Mutating an antibody against an EthD domain-containing protein

The surface this antibody covers is made of two helical stretches and their neighbouring loops, rich in charged side chains. It belongs to an EthD domain-containing protein from an Acidobacteriota bacterium, and the binder is an Fv with a heavy chain (HC) and a light chain (LC). Every structure here is computed, and each mutation's effect is inferred from how a model rates the interface, with nothing measured.

Target sequence: MCYNHEKNNGGNIMYVIRNVFKCKPGKAKAAIDKFKAAHALMSDMNLGERILVDEVASFWTVVVEVTVDDLAAFGQAMQDRGSREDVQSAMSGYMDLVDSGYREVFRVA

Starting antibody: VH: QVQLQESGAEVMKPGASVKISCKATGYNIKNYTTEWMKQRPGGGLEYIGEIILYYDITYYNEKFKGKATFTADTSSNTAYMQLSSLTSEDSAVYYCARLYLSNYYWGQGTTLTVSS VL: DIELTQSPATLSVTPGDSVSLSCRASQSVKKFLHWYQQKSHEPPRLLIKYATTLLSGIPSRFSGSGSGTDFTLSINSVETEDFGMYFCGQRYKRPTTFGGGTKLEIK

A model of the two together, with the target as the first chain:
């Protein structure tokens, strides 16, 4: 709620988006490969995304983390690009690799 | 400020190779896509391909496979494109650009002239 | 590859005229069509993204329309600073492709 009323006073407000995927046993690498392929096709949105895996956390957890300066523009761009034929092909079958997931968004202090 | 500075104009003979540099300031090239484009005199733009250092991925337009090779040096924050086996068809202005949210941040362009 | 065909190749106009530039795709690119302006000795500049969205800082006399295969860039009341080359480009399917351009020149 608060961020919806916030005005950009110099253009340096940044957000960290963490997409957490709980993969099926042994399927994390296959999921990572699909995420990398799809992100390469969406290269204009490459903001230095990081793919993290569990070191000490739930087994087979993959996190795709990105930092952006405009949540609404990023969200719209992702929806628009997700409708592309080549992106859909790259992501084909990914839901068979993942049991569940959630998204977290943090504002950089 | 985001800036891309390309190497200077080149005059080359057929059969030679050339390496064009693209030095970035104001951002880290390992965190963004660098694209390369070709523009012939009086003509439109051709997409050569791109390098995505974060994922260690390169993509080449099929037209330029075997012609263009992308590399980068993250310690100098510089991307490179090598063009091999030059012909008169390679005479053009070559741009590097950072792609961000459907917008290009362009270098100034490198003019390549291939003549005998 | 998706071909983009721009017409006309050249438009000769007087400042104050209104013009329309056409871009036709060989297959649907939905709304993933972008318009660029290029002045002499400069790299291209993005004017309109996703067929219709005007970039910040671009004068409101520029507008875009269309989806699928047929796209139009309109300039309402051309100003002297608008003369130059105009390209469409698609980023729906790799490889990215561009139209051949329309030259807007003073009559």
């Amino acid at each position: 709620m608060c961020y919806n009323h916030e005005k950009n006073n110099g253009g340096n407000i940044m957000y960290v988006i963490r997409n957490v995927f709980k993969c099926k046993p042994g399927k994390a690498k296959a999921a990572i490969d699909k995420f990398k392929a799809a992100h390469a096709l969406m290269s204009d949105m490459n903001l230095g995304e990081r793919i993290l895996v569990d070191e000490v956390a739930s087994f087979w957890t993959v996190v795709v983390e990105v930092t952006v300066d405009d949540l609404a523009a990023f969200g719209q761009a992702m929806q628009d690009r997700g409708s592309r034929e080549d992106v859909q092909s790259a992501m084909s079958g990914y839901m068979d690799l993942v049991d569940s997931g959630y998204r977290e968004v943090f504002r950089v202090a | 400020q985001v800036q891309l500075q390309e190497s200077g104009a080149e005059v080359m003979k057929p059969g030679a190779s050339v390496k064009i540099s693209c030095k970035a300031t104001g951002y880290n090239i390992k965190n963004y896509t660098t694209e390369w484009m070709k523009q012939r005199p009086g003509g439109g733009l051709e997409y050569i391909g791109e390098i995505i250092l974060y994922y260690d991925i390169t993509y080449y337009n099929e037209k330029f496979k075997g012609k263009a090779t992308f590399t980068a040096d993250t310690s100098s924050n510089t991307a490179y494109m090598q063009l091999s086996s030059l012909t008169s068809e390679d005479s053009a202005v070559y741009y590097c650009a950072r792609l961000y949210l459907s917008n290009y941040y362009w270098g100034q362009g490198t003019t390549l002239t291939v003549s005998s | 590859d998706i071909e983009l065909t721009q017409s006309p190749a050249t438009l000769s106009v007087t400042p104050g005229d209104s013009v329309s530039l056409s871009c036709r795709a060989s297959q649907s690119v939905k709304k993933f069509l972008h318009w660029y302006q290029q002045k002499s000795h400069e790299p291209p500049r993005l004017l309109i993204k996703y067929a219709t969205t005007l970039l910040s800082g671009i004068p409101s006399r520029f507008s875009g329309s269309g989806s699928g295969t047929d796209f139009t860039l309109s300039i309402n009341s051309v100003e002297t600073e608008d003369f130059g080359m105009y390209f469409c480009g698609q980023r729906y399917k790799r490889p990215t492709t561009f139209g051949g351009g329309t030259k807007l020149e003073i009559k």

Numbering runs sequentially along each chain. Antibody residues carry HC or LC, and unprefixed residues are the target's. Each variant is made from, and compared with, the baseline, meaning the best design so far.

The first variant combines HC I52L, HC Y100F and HC L101Y. HC I52 rests against S43, HC Y100 lies on L47 and hydrogen-bonds to D69, and HC L101 pairs its backbone with that of D44. Are these mutations worth making? Probably not; binding is predicted to fall sharply. The model cannot place the antibody reliably, and the cost cannot be assigned to any single mutation.

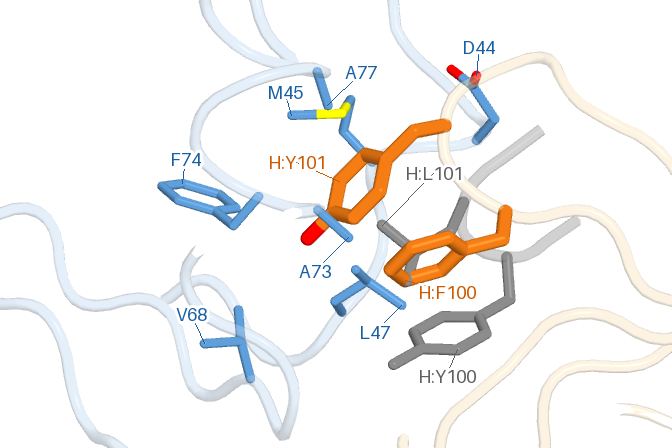
HC L101Y and HC Y100F near D44, M45 and L47, with old side chains gray, new ones orange and target residues blue. Only one of the repeated predictions is pictured each time, with dashes for its possible hydrogen bonds; the text follows the consensus of the predictions, so the two can differ.

HC S102, in CDR-H3, hydrogen-bonds to D44 and R81. After HC S102Y, does the antibody bind more or less avidly? Less avidly, the prediction says. No dependable binding mode emerges, perhaps because a large ring fits poorly where a small polar group sat between charged residues.

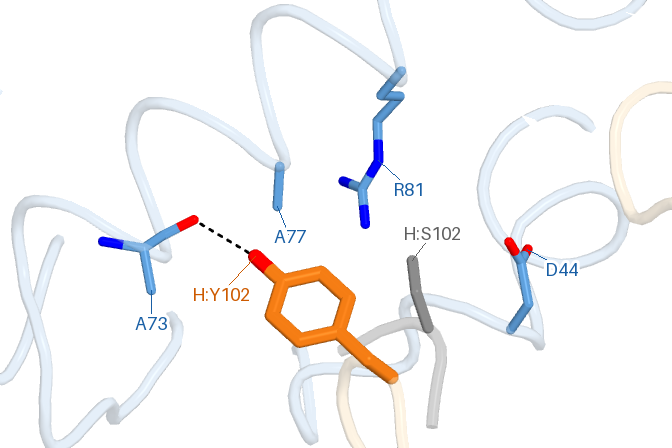
HC S102Y with D44 and R81.

LC R91, in CDR-L3, forms a salt bridge with D44, and its backbone hydrogen-bonds to R84 despite their like charges. Gain, loss or no change from LC R91Y? A predicted loss. The complex becomes uncertain, which suggests that tyrosine is a poor substitute in these charged surroundings.

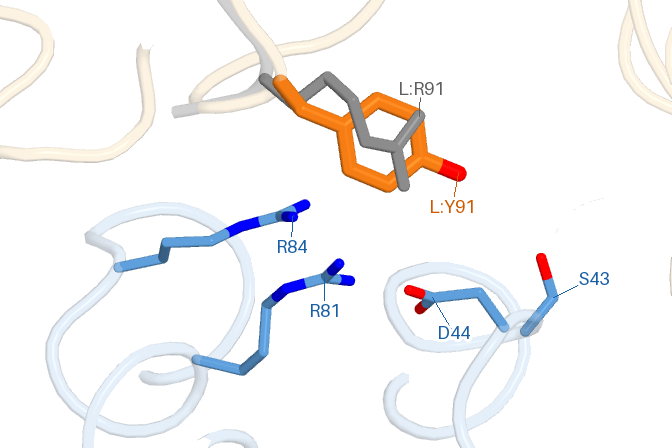
LC R91Y with S43, D44, R81 and R84.

HC E50 just grazes S43, while HC Y100 meets L47 and D69 and HC L101 bonds to the D44 backbone. With HC E50T, HC Y100F and HC L101T, is binding tightened or loosened? Loosened, by the look of the model, which settles on no clear arrangement. Phenylalanine lacks the hydroxyl to bond with D69, but the other mutations could matter as much.

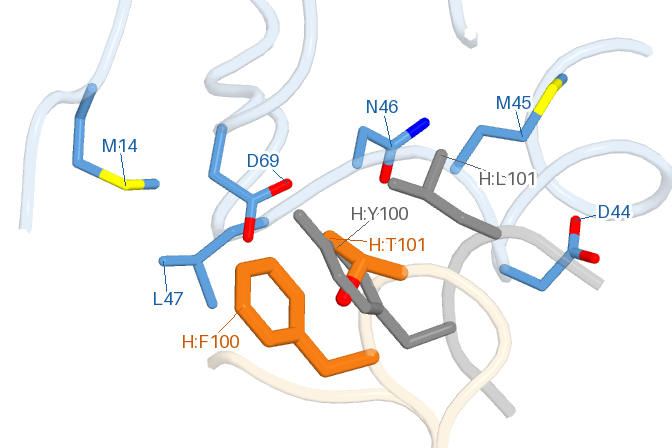
HC Y100F and HC L101T with D44, L47 and D69.

HC Y54, in CDR-H2, lies against G48 and E49 and hydrogen-bonds to the backbone of E49 and R50. Is HC Y54L a gain-of-affinity mutation? No, predicted affinity is about unchanged, so the baseline stays. Leucine still leans on E49 without the hydrogen bonds, implying that those bonds are dispensable.

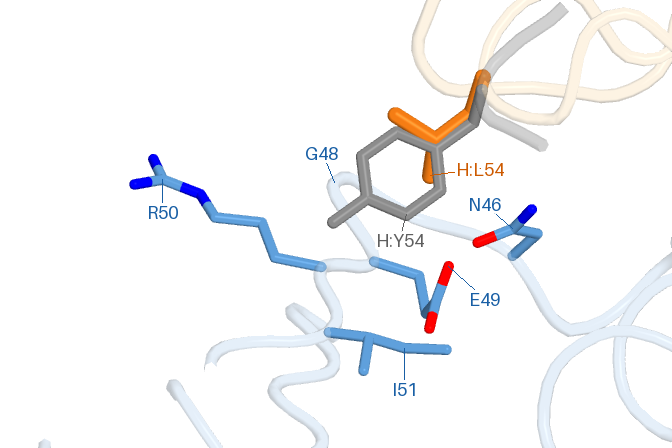
HC Y54L with G48, E49 and R50.

HC T33, in CDR-H1, touches S43 and hydrogen-bonds to its backbone. HC T33H changes it, alongside HC Y54F at the E49 loop and HC Y100H by L47 and D69. Is the combination worthwhile? Probably not; a steep drop in binding is predicted, with no trustworthy placement. Histidine may crowd S43 where threonine fitted, though this variant cannot separate the causes.

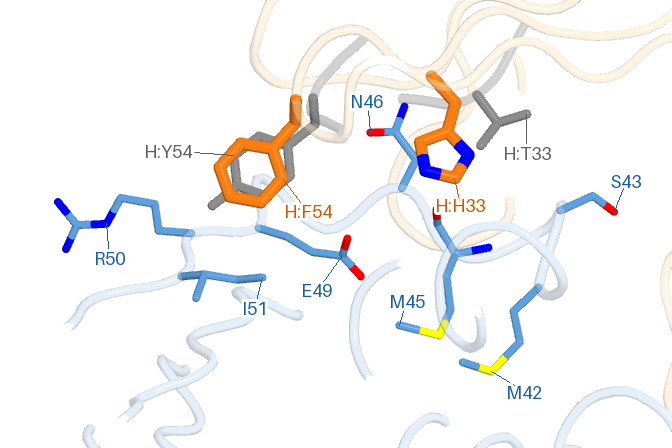
HC Y54F and HC T33H with S43, N46, E49 and R50.

HC I52L now comes alone, altering the CDR-H2 side chain that rests on S43. Does the antibody hold on more or less avidly? Less avidly, according to the model, and its position becomes doubtful. Leucine and isoleucine are the same size, so side-chain shape probably matters here.

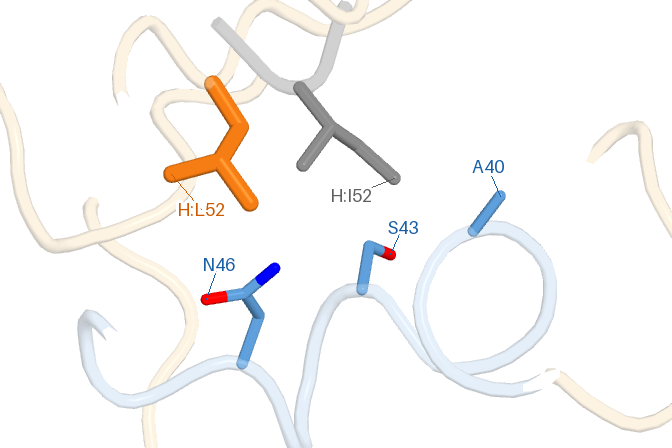
HC I52L with A40, S43 and N46.

HC I52V keeps isoleucine's branch near the backbone but trims a carbon from the residue touching S43. Is that a gain, a loss or no change? A loss is predicted. There is no reliable structure to inspect, but valine may be too short to pack against the helix.

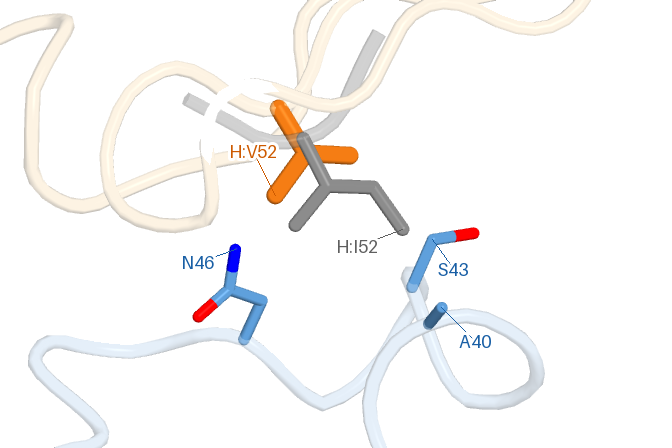
HC I52V with A40, S43 and N46.

LC Y50, in CDR-L2, only brushes D44, A77, D80 and R81. Does LC Y50K tighten or loosen binding? It loosens it greatly in the prediction, leaving the docking unresolved. Such light contacts do not explain so large an effect, although a positive charge near R81 could be unwelcome.

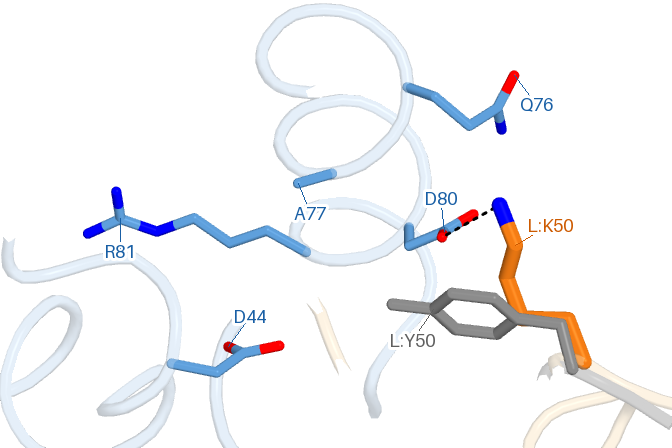
LC Y50K with D44, A77, D80 and R81.

HC Y54M puts a flexible, nonpolar side chain in place of the ring that meets G48, E49 and R50. Does it raise affinity? No, predicted affinity falls a long way, and the model finds no convincing complex. Since leucine is tolerated here, the contacts offer no good explanation.

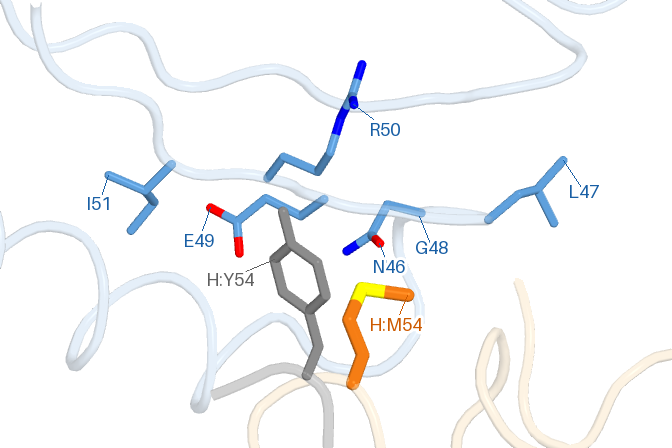
HC Y54M with G48, E49 and R50.

HC N28 has no lasting contact with the target, HC Y54 sits on the E49 loop, and LC F32 in CDR-L1 lies across D80, R81 and R84. Is it worth making HC N28T, HC Y54T and LC F32L together? Not for binding; little change is expected, and the baseline stands. HC T28 stays clear, HC T54 hydrogen-bonds to N46, and LC L32 packs only against R84. LC R91 trades its D44 salt bridge for a hydrogen bond to S43, so gains and losses may roughly cancel.

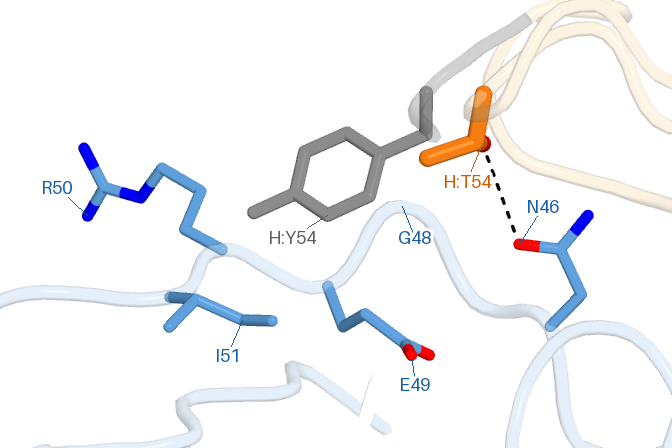
HC Y54T with N46, G48 and E49.

LC R94, in CDR-L3, hydrogen-bonds to the backbone of A40. After LC R94I, is binding more or less avid? Far less avid, the model suggests, with no settled orientation. A short hydrocarbon side chain has neither arginine's reach nor its hydrogen-bond donors, which may be the trouble.

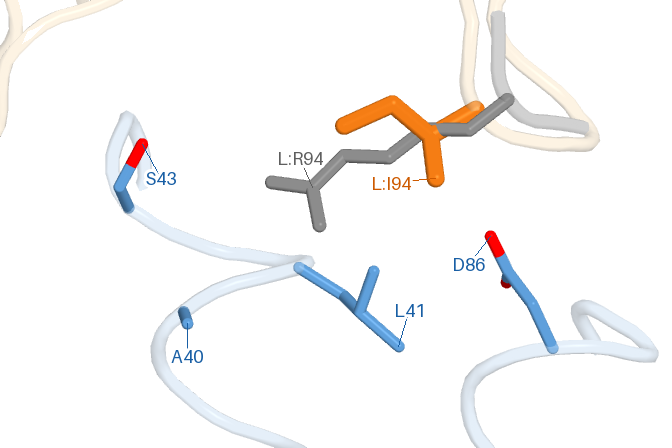
LC R94I with A40, L41, S43 and D86.

LC R94Y replaces the same arginine, bonded to the A40 backbone, with a ring bearing a hydroxyl. Gain, loss or no change? A large predicted loss, again without a credible complex. A hydrogen-bond donor alone seems insufficient, so arginine's flexibility or charge probably counts too.

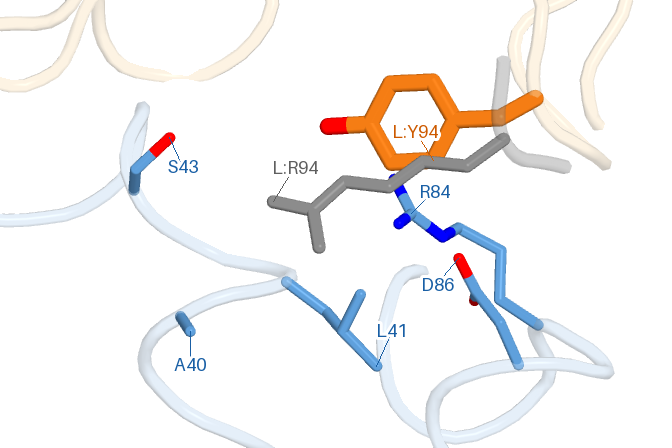
LC R94Y with A40, L41 and D86.

HC Y54K, HC Y100H and HC L101N alter, respectively, the contacts with the E49 loop, with L47 and D69, and with the D44 backbone. Do they tighten or loosen binding? They tighten it greatly, by the look of the prediction, and this variant becomes the baseline. HC K54 forms a salt bridge with E49 and hydrogen-bonds to its backbone, HC H100 bonds to the D44 backbone, and HC N101 keeps the backbone pairing there.

The antibody also shifts. LC K31 gains a salt bridge with D80, LC F32 exchanges R81 for S83, LC Y92 moves its backbone bond from R84 to E85, and LC R91 loses its salt bridge with D44. Lysine is a natural partner for acidic E49, but the credit belongs to the mutations as a set.

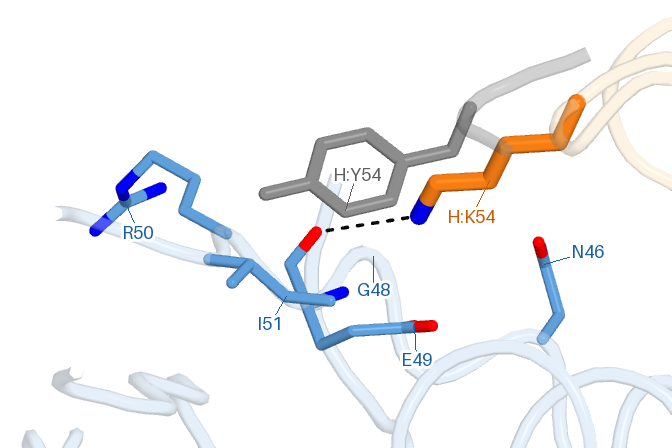
HC Y54K with G48, E49 and R50.

In this baseline, HC S102 holds D44 only through a backbone hydrogen bond. Is HC S102D a gain-of-affinity mutation? Yes, predicted affinity improves, and it is carried forward. Aspartate keeps the backbone bond and adds a salt bridge with R81, an attraction that apparently outweighs the like charge of nearby D44.

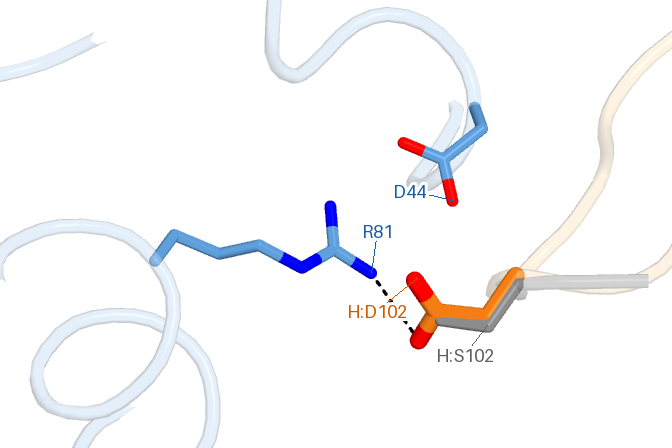
HC S102D with D44 and R81.

Since the shift, HC I52 packs against A40. Is HC I52F worth making? Probably, yes; a gain in binding is predicted, and it joins the baseline. The ring covers both A40 and S43, while HC I57 gains contact with K36 and HC Y55 lets go of H39. A broad ring plausibly covers these small helix residues better, although leucine and valine were tried only before the shift.

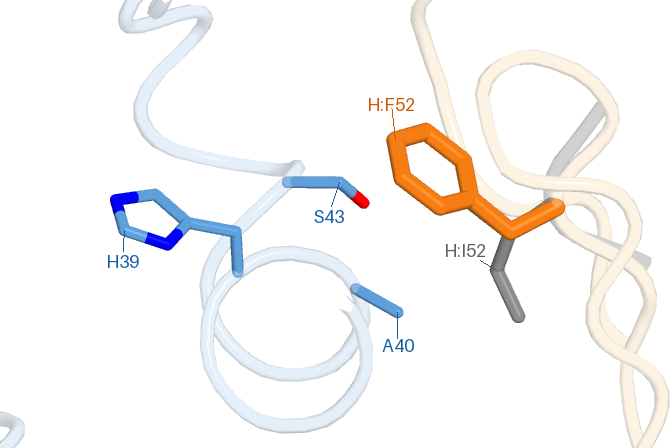
HC I52F with H39, A40 and S43.

HC L99, in CDR-H3, lies against D44. With HC L99M, does the antibody bind more or less avidly? Apparently neither; modelled binding looks about the same, and leucine is kept. Methionine makes the same contact, so either medium-sized nonpolar side chain seems to serve.

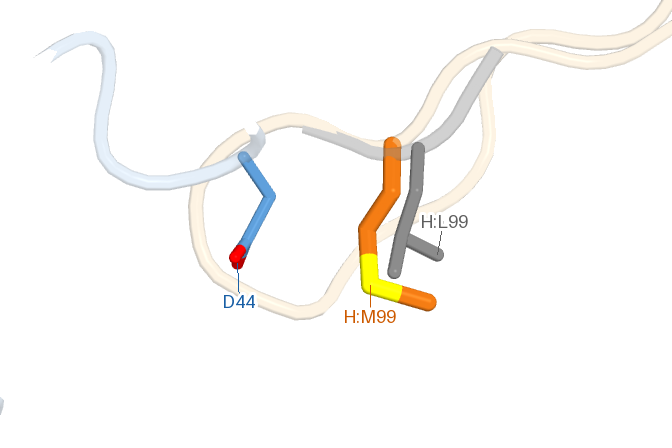
HC L99M with D44.

HC D102 has its salt bridge with R81 and backbone bond to D44, LC K30 skims S83, and LC Y50 now hydrogen-bonds to R81. Gain, loss or no change from HC D102Y, LC K30L and LC Y50F? A predicted loss, so the baseline holds. HC Y102 lies on R81 and hydrogen-bonds to R84, LC L30 still skims S83, and LC F50 packs against D80. HC N101 gains a bond to R81 and LC R91 packs against R84, but these additions probably cannot replace the former salt bridge and hydrogen bond to R81. No mutation is isolated here.

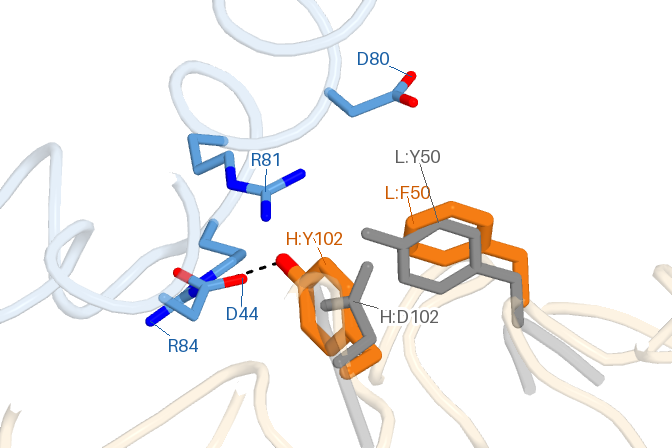
HC D102Y and LC Y50F with D44, D80, R81 and R84.

The best design overall carries HC I52F, HC Y54K, HC Y100H, HC L101N and HC S102D. It is predicted to bind far better than the starting antibody, and its interface is modelled with confidence.

Final antibody: VH: QVQLQESGAEVMKPGASVKISCKATGYNIKNYTTEWMKQRPGGGLEYIGEIFLKYDITYYNEKFKGKATFTADTSSNTAYMQLSSLTSEDSAVYYCARLHNDNYYWGQGTTLTVSS VL: DIELTQSPATLSVTPGDSVSLSCRASQSVKKFLHWYQQKSHEPPRLLIKYATTLLSGIPSRFSGSGSGTDFTLSINSVETEDFGMYFCGQRYKRPTTFGGGTKLEIK

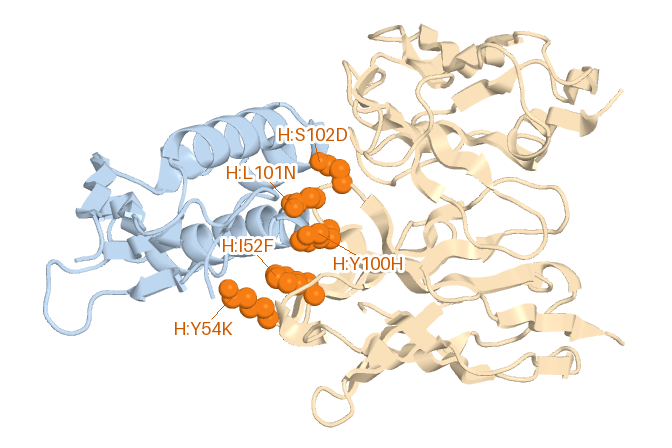
The whole final complex, with the target pale blue, the antibody pale orange and side chains that differ from the start as orange spheres.

Against this target, the predictions favor an interface centred on the helix from K36 to D44. Phenylalanine at HC 52 covers A40 and S43, HC T33 hydrogen-bonds to both, and HC Y55 and HC I57 pack against K36. D44 takes backbone bonds from HC 101 and HC 102 and nonpolar contact from leucine or methionine at HC 99.

Around that helix, the predictions favor complementary charges: aspartate at HC 102 for R81, LC K31 for D80, and lysine at HC 54 for E49, though that lysine is supported only together with HC H100 and HC N101. LC F32 and LC Y92 provide aromatic cover around R84. The predictions also favor keeping arginine at LC 91 and LC 94 and tyrosine at LC 50. Judged in the starting design, the residues to avoid are leucine or valine at HC 52, methionine at HC 54, tyrosine at HC 102 or LC 91, lysine at LC 50, and isoleucine or tyrosine at LC 94.